Designing a minibinder for an alphaproteobacterial DUF4326 domain-containing protein

Target sequence: MCRILNKRTGTHDGAVYIGRGSKWGNPFVIGKDGTRAEVIEKYGRWLADQHLLLRSLDELHDRDLLCFCAPLACHGDLLKTLANANRRERVEWWRKVKAAA

Starting binder: GEEEEELEKLSYDEVMRRFKAQSPEAQRIFKERLDEFFMSLESFTEEAKRKARRAFRKYLRSKGLSASTIRAGMAYFSFALDMFSQ

Backbone model:
């Protein structure tokens, strides 16, 4: 199954980097923009506005994802869920986020 | 059409580059009703997508945008339309 791997823990052939510097990176900073849980929530709302990234989620389908966060919770958890979701599941998530806004 | 086929072949990087080359006002116009257009889609058929593209183009024309700016907006919209196709 697709994993969220820590970049500092060895060679990760075939993994897609999702941390800062990539288009997938969380623009919200723990401490500055909130707690870990808060910046993850902010990432979800932000991602729902990133129409071009949402179109590109298939790049992450069935891939290991690489960041510096593992094993701690991070934005990669959402990306993993959406990248491996079907169309109906992605639409349902997106509509829920927009309804809560 | 042939122009729409060209737009459908664009990569994320090319679409983003064209978007970022637009003025802040044009970027805002491209995005301000995008969710409304997507929420109104009843299906993801090619016909529904064509209708949505025609409606979005008409919207952009109503804002008085230049032809080149409208082409950038249509690239953005067309790329984003496929976010629900998987």
């Amino acid at each position: 199954m697709c994993r969220i791997l820590n970049k500092r823990t060895g060679t990760h052939d075939g993994a897609v980097y999702i941390g800062r510097g990539s288009k997938w990176g969380n623009p919200f900073v723990i401490g500055k923009d909130g707690t870990r849980a808060e910046v993850i929530e902010k990432y979800g709302r932000w991602l729902a506005d990133q129409h071009l990234l949402l179109r590109s989620l298939d790049e992450l389908h069935d891939r290991d994802l690489l960041c510096f966060c593992a094993p701690l919770a991070c934005h990669g958890d959402l990306l993993k869920t959406l990248a491996n979701a079907n169309r109906r599941e992605r639409v349902e998530w997106w509509r829920k986020v927009k309804a809560a806004a | 059409g042939e122009e729409e086929e060209e737009l459908e072949k664009l990569s994320y990087d090319e679409v983003m580059r064209r978007f970022k080359a637009q003025s802040p006002e044009a970027q805002r116009i491209f995005k301000e009703r995008l969710d409304e257009f997507f929420m109104s889609l009843e299906s993801f058929t090619e016909e529904a997508k064509r209708k949505a593209r025609r409606a979005f183009r008409k919207y952009l024309r109503s804002k008085g945008l230049s032809a080149s700016t409208i082409r950038a907006g249509m690239a953005y919209f067309s790329f984003a339309l496929d976010m629900f196709s998987q």

All structures and binding effects described here come from computer prediction, not laboratory measurement.

1. Suppose the starting binder, our baseline, carries Glu4 to Asp, Glu8 to Ala, Glu42 to Pro and Asp82 to Glu. Only Asp82 steadily touches the target, forming a salt bridge with its Arg55. Is this mutant a poorer binder? Prediction: no, a better one, and it becomes the baseline. Glu82 rests against target Arg55 without the salt bridge, while Ala8 gains a backbone hydrogen bond there, which may contribute.

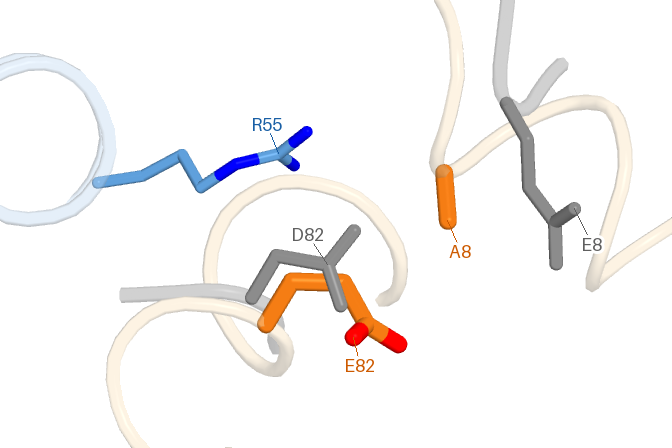
Asp82 to Glu and Glu8 to Ala beside target Arg55, with old side chains gray, new ones orange and target residues blue. Here and below, any dashes link polar atoms that lie close in one sampled model; the text goes by what most predictions agree on, which may be fewer bonds.

2. Does combining Tyr12 to Leu, Leu34 to Phe, Tyr76 to Met and Phe84 to Tyr improve binding? Tyr12 touches target Lys23, Leu52 and Leu53; Leu34 and Tyr76 meet target His51; Phe84 lies against target Val91 and Trp94. Prediction: no, binding is far worse. No reliable complex emerges, so the cause is unclear.

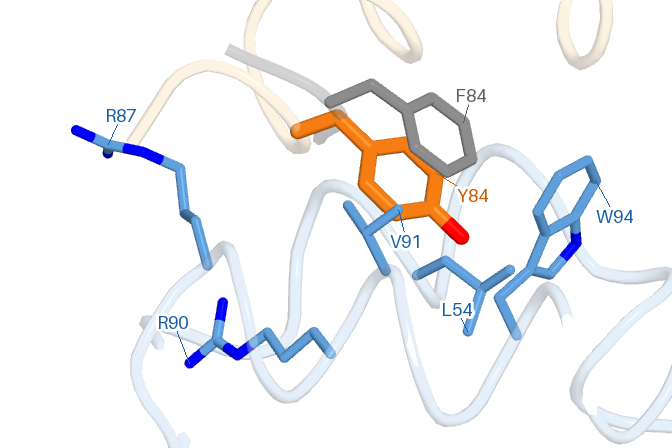
Phe84 to Tyr, overlaid on the baseline pose, near target Val91 and Trp94.

3. What happens to binding with Met39, Phe44, Phe79 and Phe84 all changed to Leu? Met39 touches target Trp94 and Lys98, Phe79 target Leu52 and Arg55, and the other two target Val91. Prediction: binding decreases sharply. The mutant cannot be placed with confidence, perhaps because leucines cover less surface than aromatic rings.

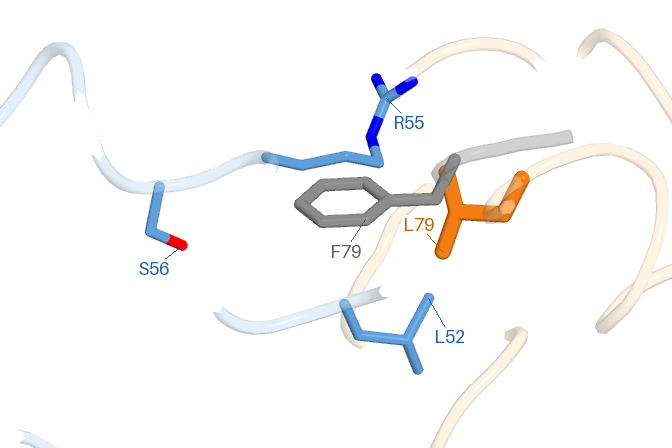
Phe79 to Leu beside target Leu52, Arg55 and Ser56.

4. Does a mutant with Met39 to Leu, Leu41 to Tyr and Glu47 to Ala gain or lose affinity? Only Met39 has steady contacts, with target Trp94 and Lys98. Prediction: it gains affinity and becomes the baseline. Leu39 lies against target Trp94 and Arg95, and loop residue Tyr41 makes a backbone hydrogen bond with that arginine. Engaging it may explain the gain.

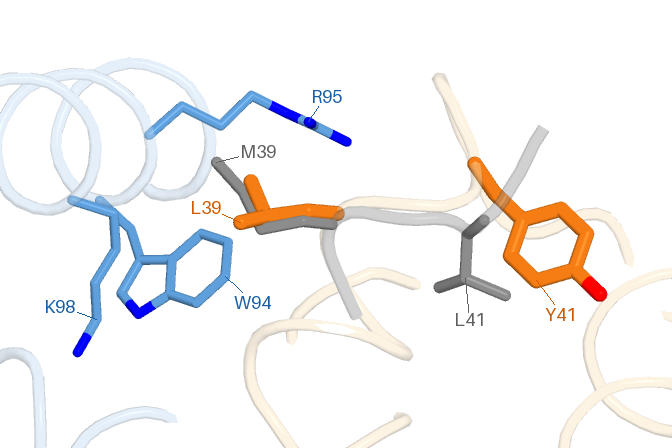
Met39 to Leu and Leu41 to Tyr near target Trp94, Arg95 and Lys98.

5. Suppose Tyr12 to Gly, Leu34 to Val and Phe38 to Leu are present. Tyr12 covers the target's Leu52 patch, the other two meet its His51, and Phe38 also its Trp94. Is this a poorer binder? Prediction: yes, much poorer. No dependable arrangement appears, plausibly because all three substitutions remove packing surface.

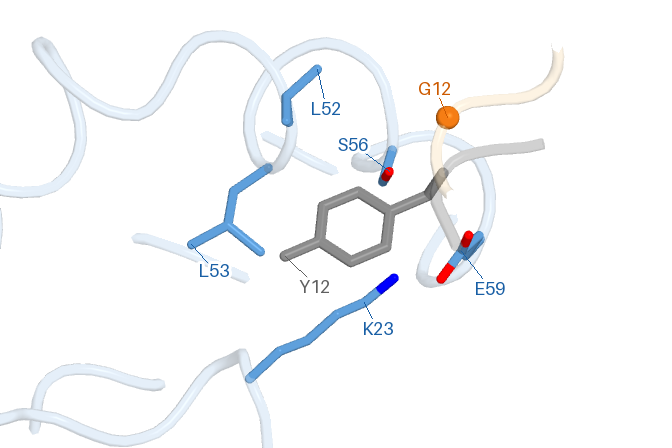
Tyr12 to Gly near target Lys23, Leu52 and Leu53.

6. Do Tyr12 to Met, Leu34 to Met, Pro42 to Gly and Phe84 to Tyr improve binding? The old residues meet target Leu52, His51, Arg95 (faintly) and Trp94, respectively. Prediction: no, binding is far worse. The new residues keep the same partners, so the contacts do not explain the loss.

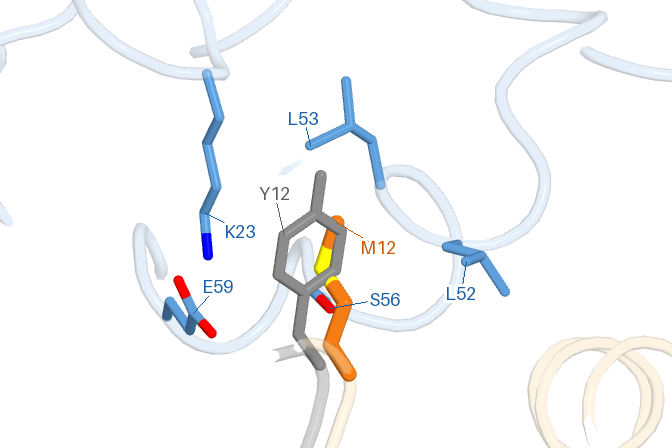
Tyr12 to Met near target Lys23, Leu52 and Leu53.

7. What happens with Tyr12 to Gln, Lys31 to Thr and Leu34 to Ile? Tyr12 covers target Leu52 and Leu53, Lys31 grazes target Asp49, and Leu34 meets target His51. Prediction: binding falls steeply. The binder relocates, with Gln12 hydrogen bonding to target Thr9 and Ile34 against target Leu72. Polar glutamine probably suits the original leucine patch poorly.

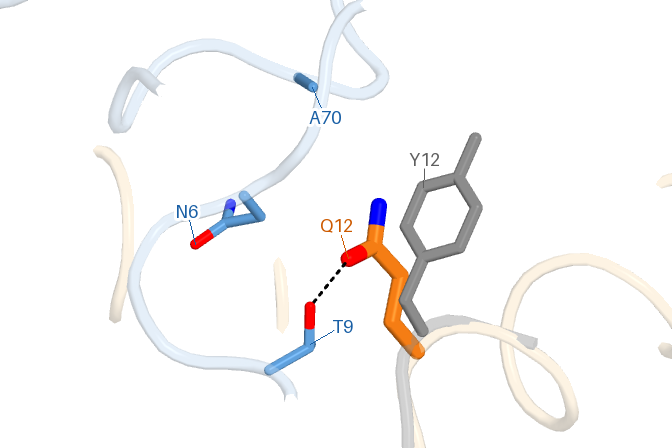
Tyr12 to Gln near target Asn6, Thr9 and Ala70, with the baseline overlaid on the mutant's pose.

8. Is affinity gained or lost with Asp35 to Ala, Leu39 to Met and Ala80 to Lys? Asp35 hydrogen bonds to target His51 and pairs with target Lys98; Leu39 touches target Trp94, and Ala80 target His51. Prediction: much affinity is lost. The binder's placement is uncertain. Alanine cannot make those polar links, and lysine may crowd the histidine.

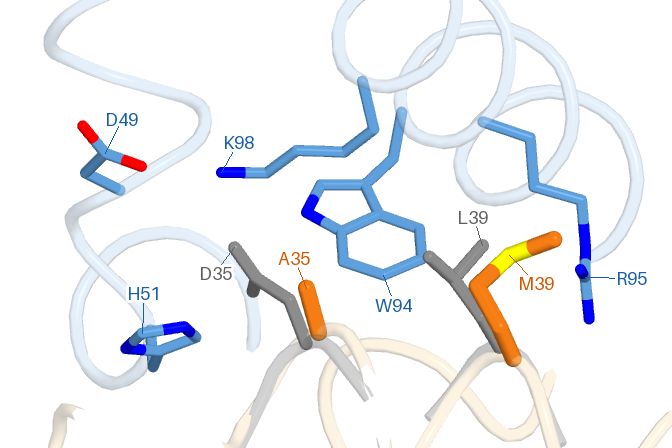
Asp35 to Ala and Leu39 to Met, overlaid on the baseline pose, near target His51, Trp94 and Lys98.

9. Suppose we make Phe19 to Tyr, Leu34 to Ala and Asp35 to Glu. Phe19 has no steady contact, while the other two meet target His51. Is this a poorer binder? Prediction: no, a better one, and it becomes the baseline. Glu35 keeps aspartate's links, and Ala34 only brushes the histidine. Binder Lys31 now hydrogen bonds to the backbone of target Asp49, while binder Phe38 and Leu39 gain backbone hydrogen bonds with target Arg95. Their helix may sit more snugly.

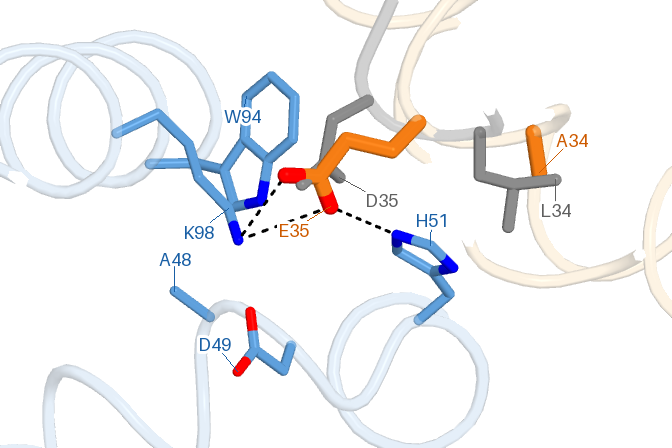
Asp35 to Glu and Leu34 to Ala near target Asp49, His51 and Lys98.

10. Do Ala34 to His, Met83 to Trp and Phe84 to Tyr improve binding? Ala34 grazes target His51, Met83 touches target Leu54, Arg90 and Val91, and Phe84 target Val91 and Trp94. Prediction: no, binding is far worse. Trp83 reaches more of the target, but contact with its Val91 and the bonds from binder Phe38 and Leu39 to its Arg95 disappear. The added bulk may shift the binder.

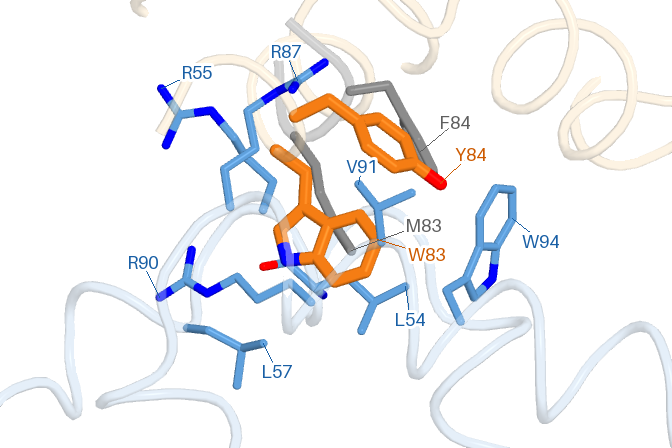
Met83 to Trp and Phe84 to Tyr near target Leu54, Arg90, Val91 and Trp94.

11. What happens with Lys31 to Gly, Tyr41 to Val and Phe79 to Tyr? The old residues hydrogen bond with target Asp49, Arg95 and Arg55, respectively, each bond involving backbone. Prediction: binding decreases greatly. Tyr79 adds a hydrogen bond to target Ser56, but Gly31 and Val41 lose steady contact, which may outweigh it.

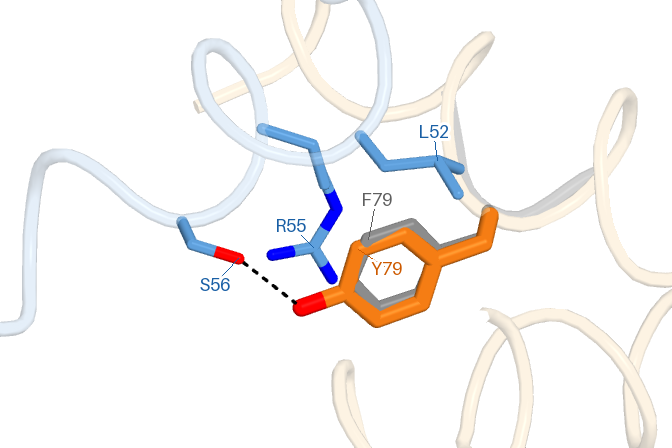
Phe79 to Tyr beside target Leu52, Arg55 and Ser56.

12. Does a mutant with Met16 to Gln, Lys31 to Met and Phe79 to Ala gain or lose affinity? Met16 and Phe79 touch target Leu52, and Lys31 bonds to target Asp49. Prediction: it loses considerable affinity. Gln16 keeps its partner, Met31 trades the bond for packing against target His51, and Ala79 hardly reaches the target. Lost hydrophobic cover is a likely factor.

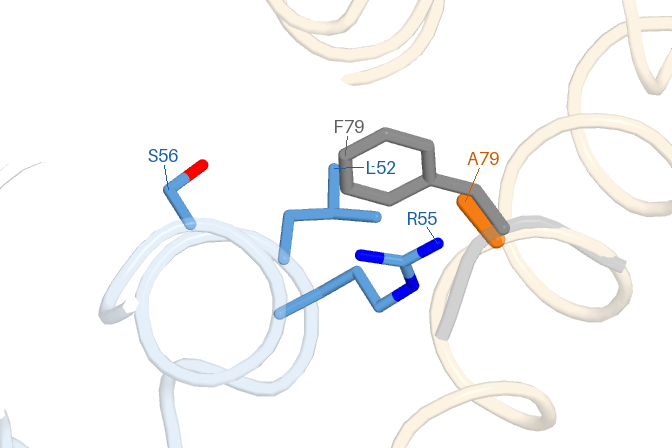
Phe79 to Ala beside target Leu52, Arg55 and Ser56.

13. Suppose Tyr12 to Phe, Tyr76 to Phe, Met83 to Leu and Phe84 to Leu are present. Both tyrosines touch target Leu52, Tyr76 hydrogen bonds to target His51, and the others meet target Val91. Is this a poorer binder? Prediction: yes, far poorer. It moves to a surface around target Tyr17 and Leu66, suggesting that the lost hydroxyls or side-chain shapes help specify the original site.

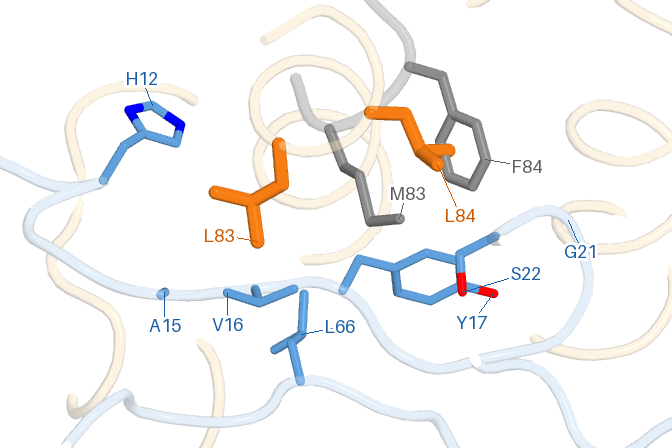
Met83 to Leu and Phe84 to Leu near target Tyr17 and Leu66, with the baseline overlaid on the mutant's pose.

14. Do Ala8 to Glu, Lys20 to Gln and Pro42 to Glu improve binding? Ala8 bonds to target Arg55, Lys20 has no steady partner, and Pro42 skims target Val91 and Arg95. Prediction: no, the effect is roughly neutral, and the baseline stays. Glu42 gains a backbone hydrogen bond with target Arg95 as binder Leu39 loses one, and Glu8 only grazes target Arg55. These peripheral positions seem tolerant.

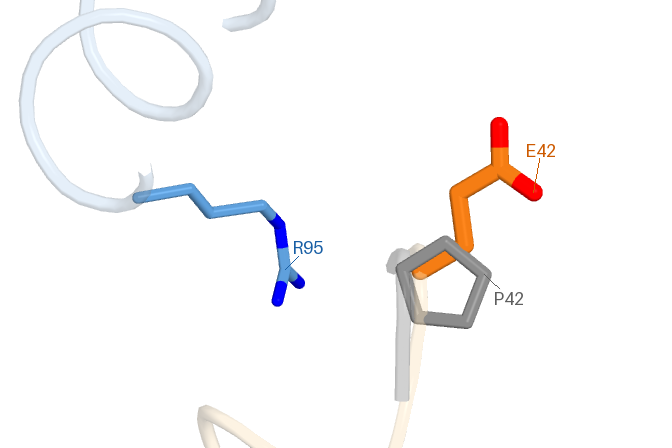
Pro42 to Glu beside target Arg95.

15. What happens with Val15 to Leu, Tyr41 to His and Phe79 to Leu? Val15 and Phe79 lie against target Leu52, and Tyr41 bonds to target Arg95. Prediction: binding drops sharply. His41 keeps that bond, but neither new leucine packs firmly against target Leu52, and binder Lys31 and Glu35 lose hydrogen bonds. A poorer local fit may spread across the interface.

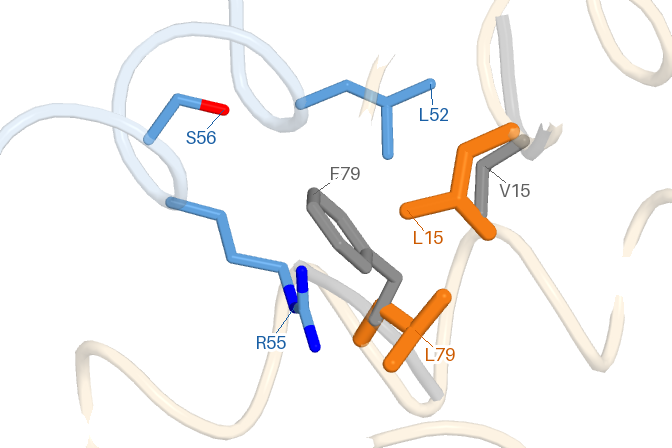
Phe79 to Leu and Val15 to Leu beside target Leu52 and Arg55.

16. Is affinity gained or lost with Phe38 to Tyr, Leu39 to Phe and Phe79 to Met? The first two touch target Trp94, and Phe79 target Leu52 and Arg55. Prediction: affinity falls markedly. Tyr38 adds a hydrogen bond to target His51, but the bonds from binder positions 8 and 79 to target Arg55 vanish, as does that from binder Lys31 to target Asp49. The altered shapes may disturb the fit.

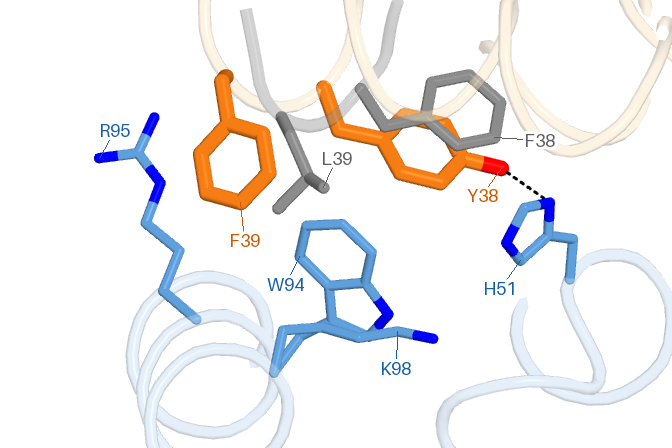
Phe38 to Tyr and Leu39 to Phe near target His51, Trp94 and Arg95.

The best design is mutant 9, which retains the substitutions of mutants 1 and 4 and is predicted to bind far better than the start: GEEDEELAKLSYDEVMRRYKAQSPEAQRIFKERAEEFFLSYPSFTEAAKRKARRAFRKYLRSKGLSASTIRAGMAYFSFALEMFSQ

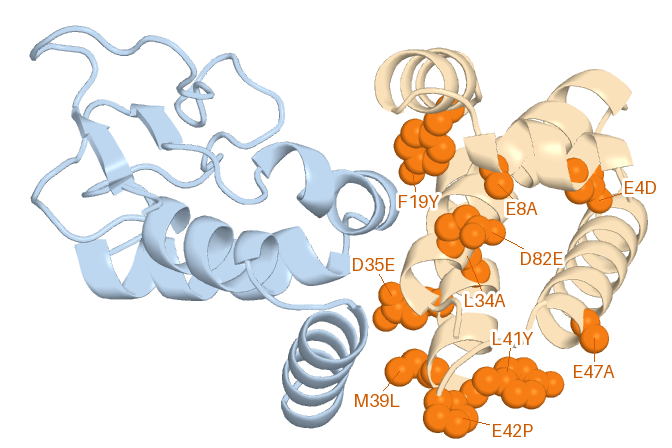
The final complex, with the target pale blue, the binder pale orange and side chains that differ from the start as orange spheres.

What does this target want from a binder? The predictions favor hydrophobic cover of target Leu52 by binder Tyr12, Val15, Met16 and Phe79, and of the target's Val91 and Trp94 patch by binder Phe38, Leu39, Met83 and Phe84. They also favor polar links: binder Tyr76 and an acidic residue at 35 to target His51, that same acid to target Lys98, binder Lys31 to target Asp49, and backbone hydrogen bonds with target Arg55 and Arg95. Alanine suffices at binder position 34.

They disfavor replacing binder Tyr12, Phe79 or Phe84, even conservatively, and adding bulk or a hydrogen bond at the expense of existing contacts. Because every mutant combines substitutions, these preferences for individual positions remain inferences.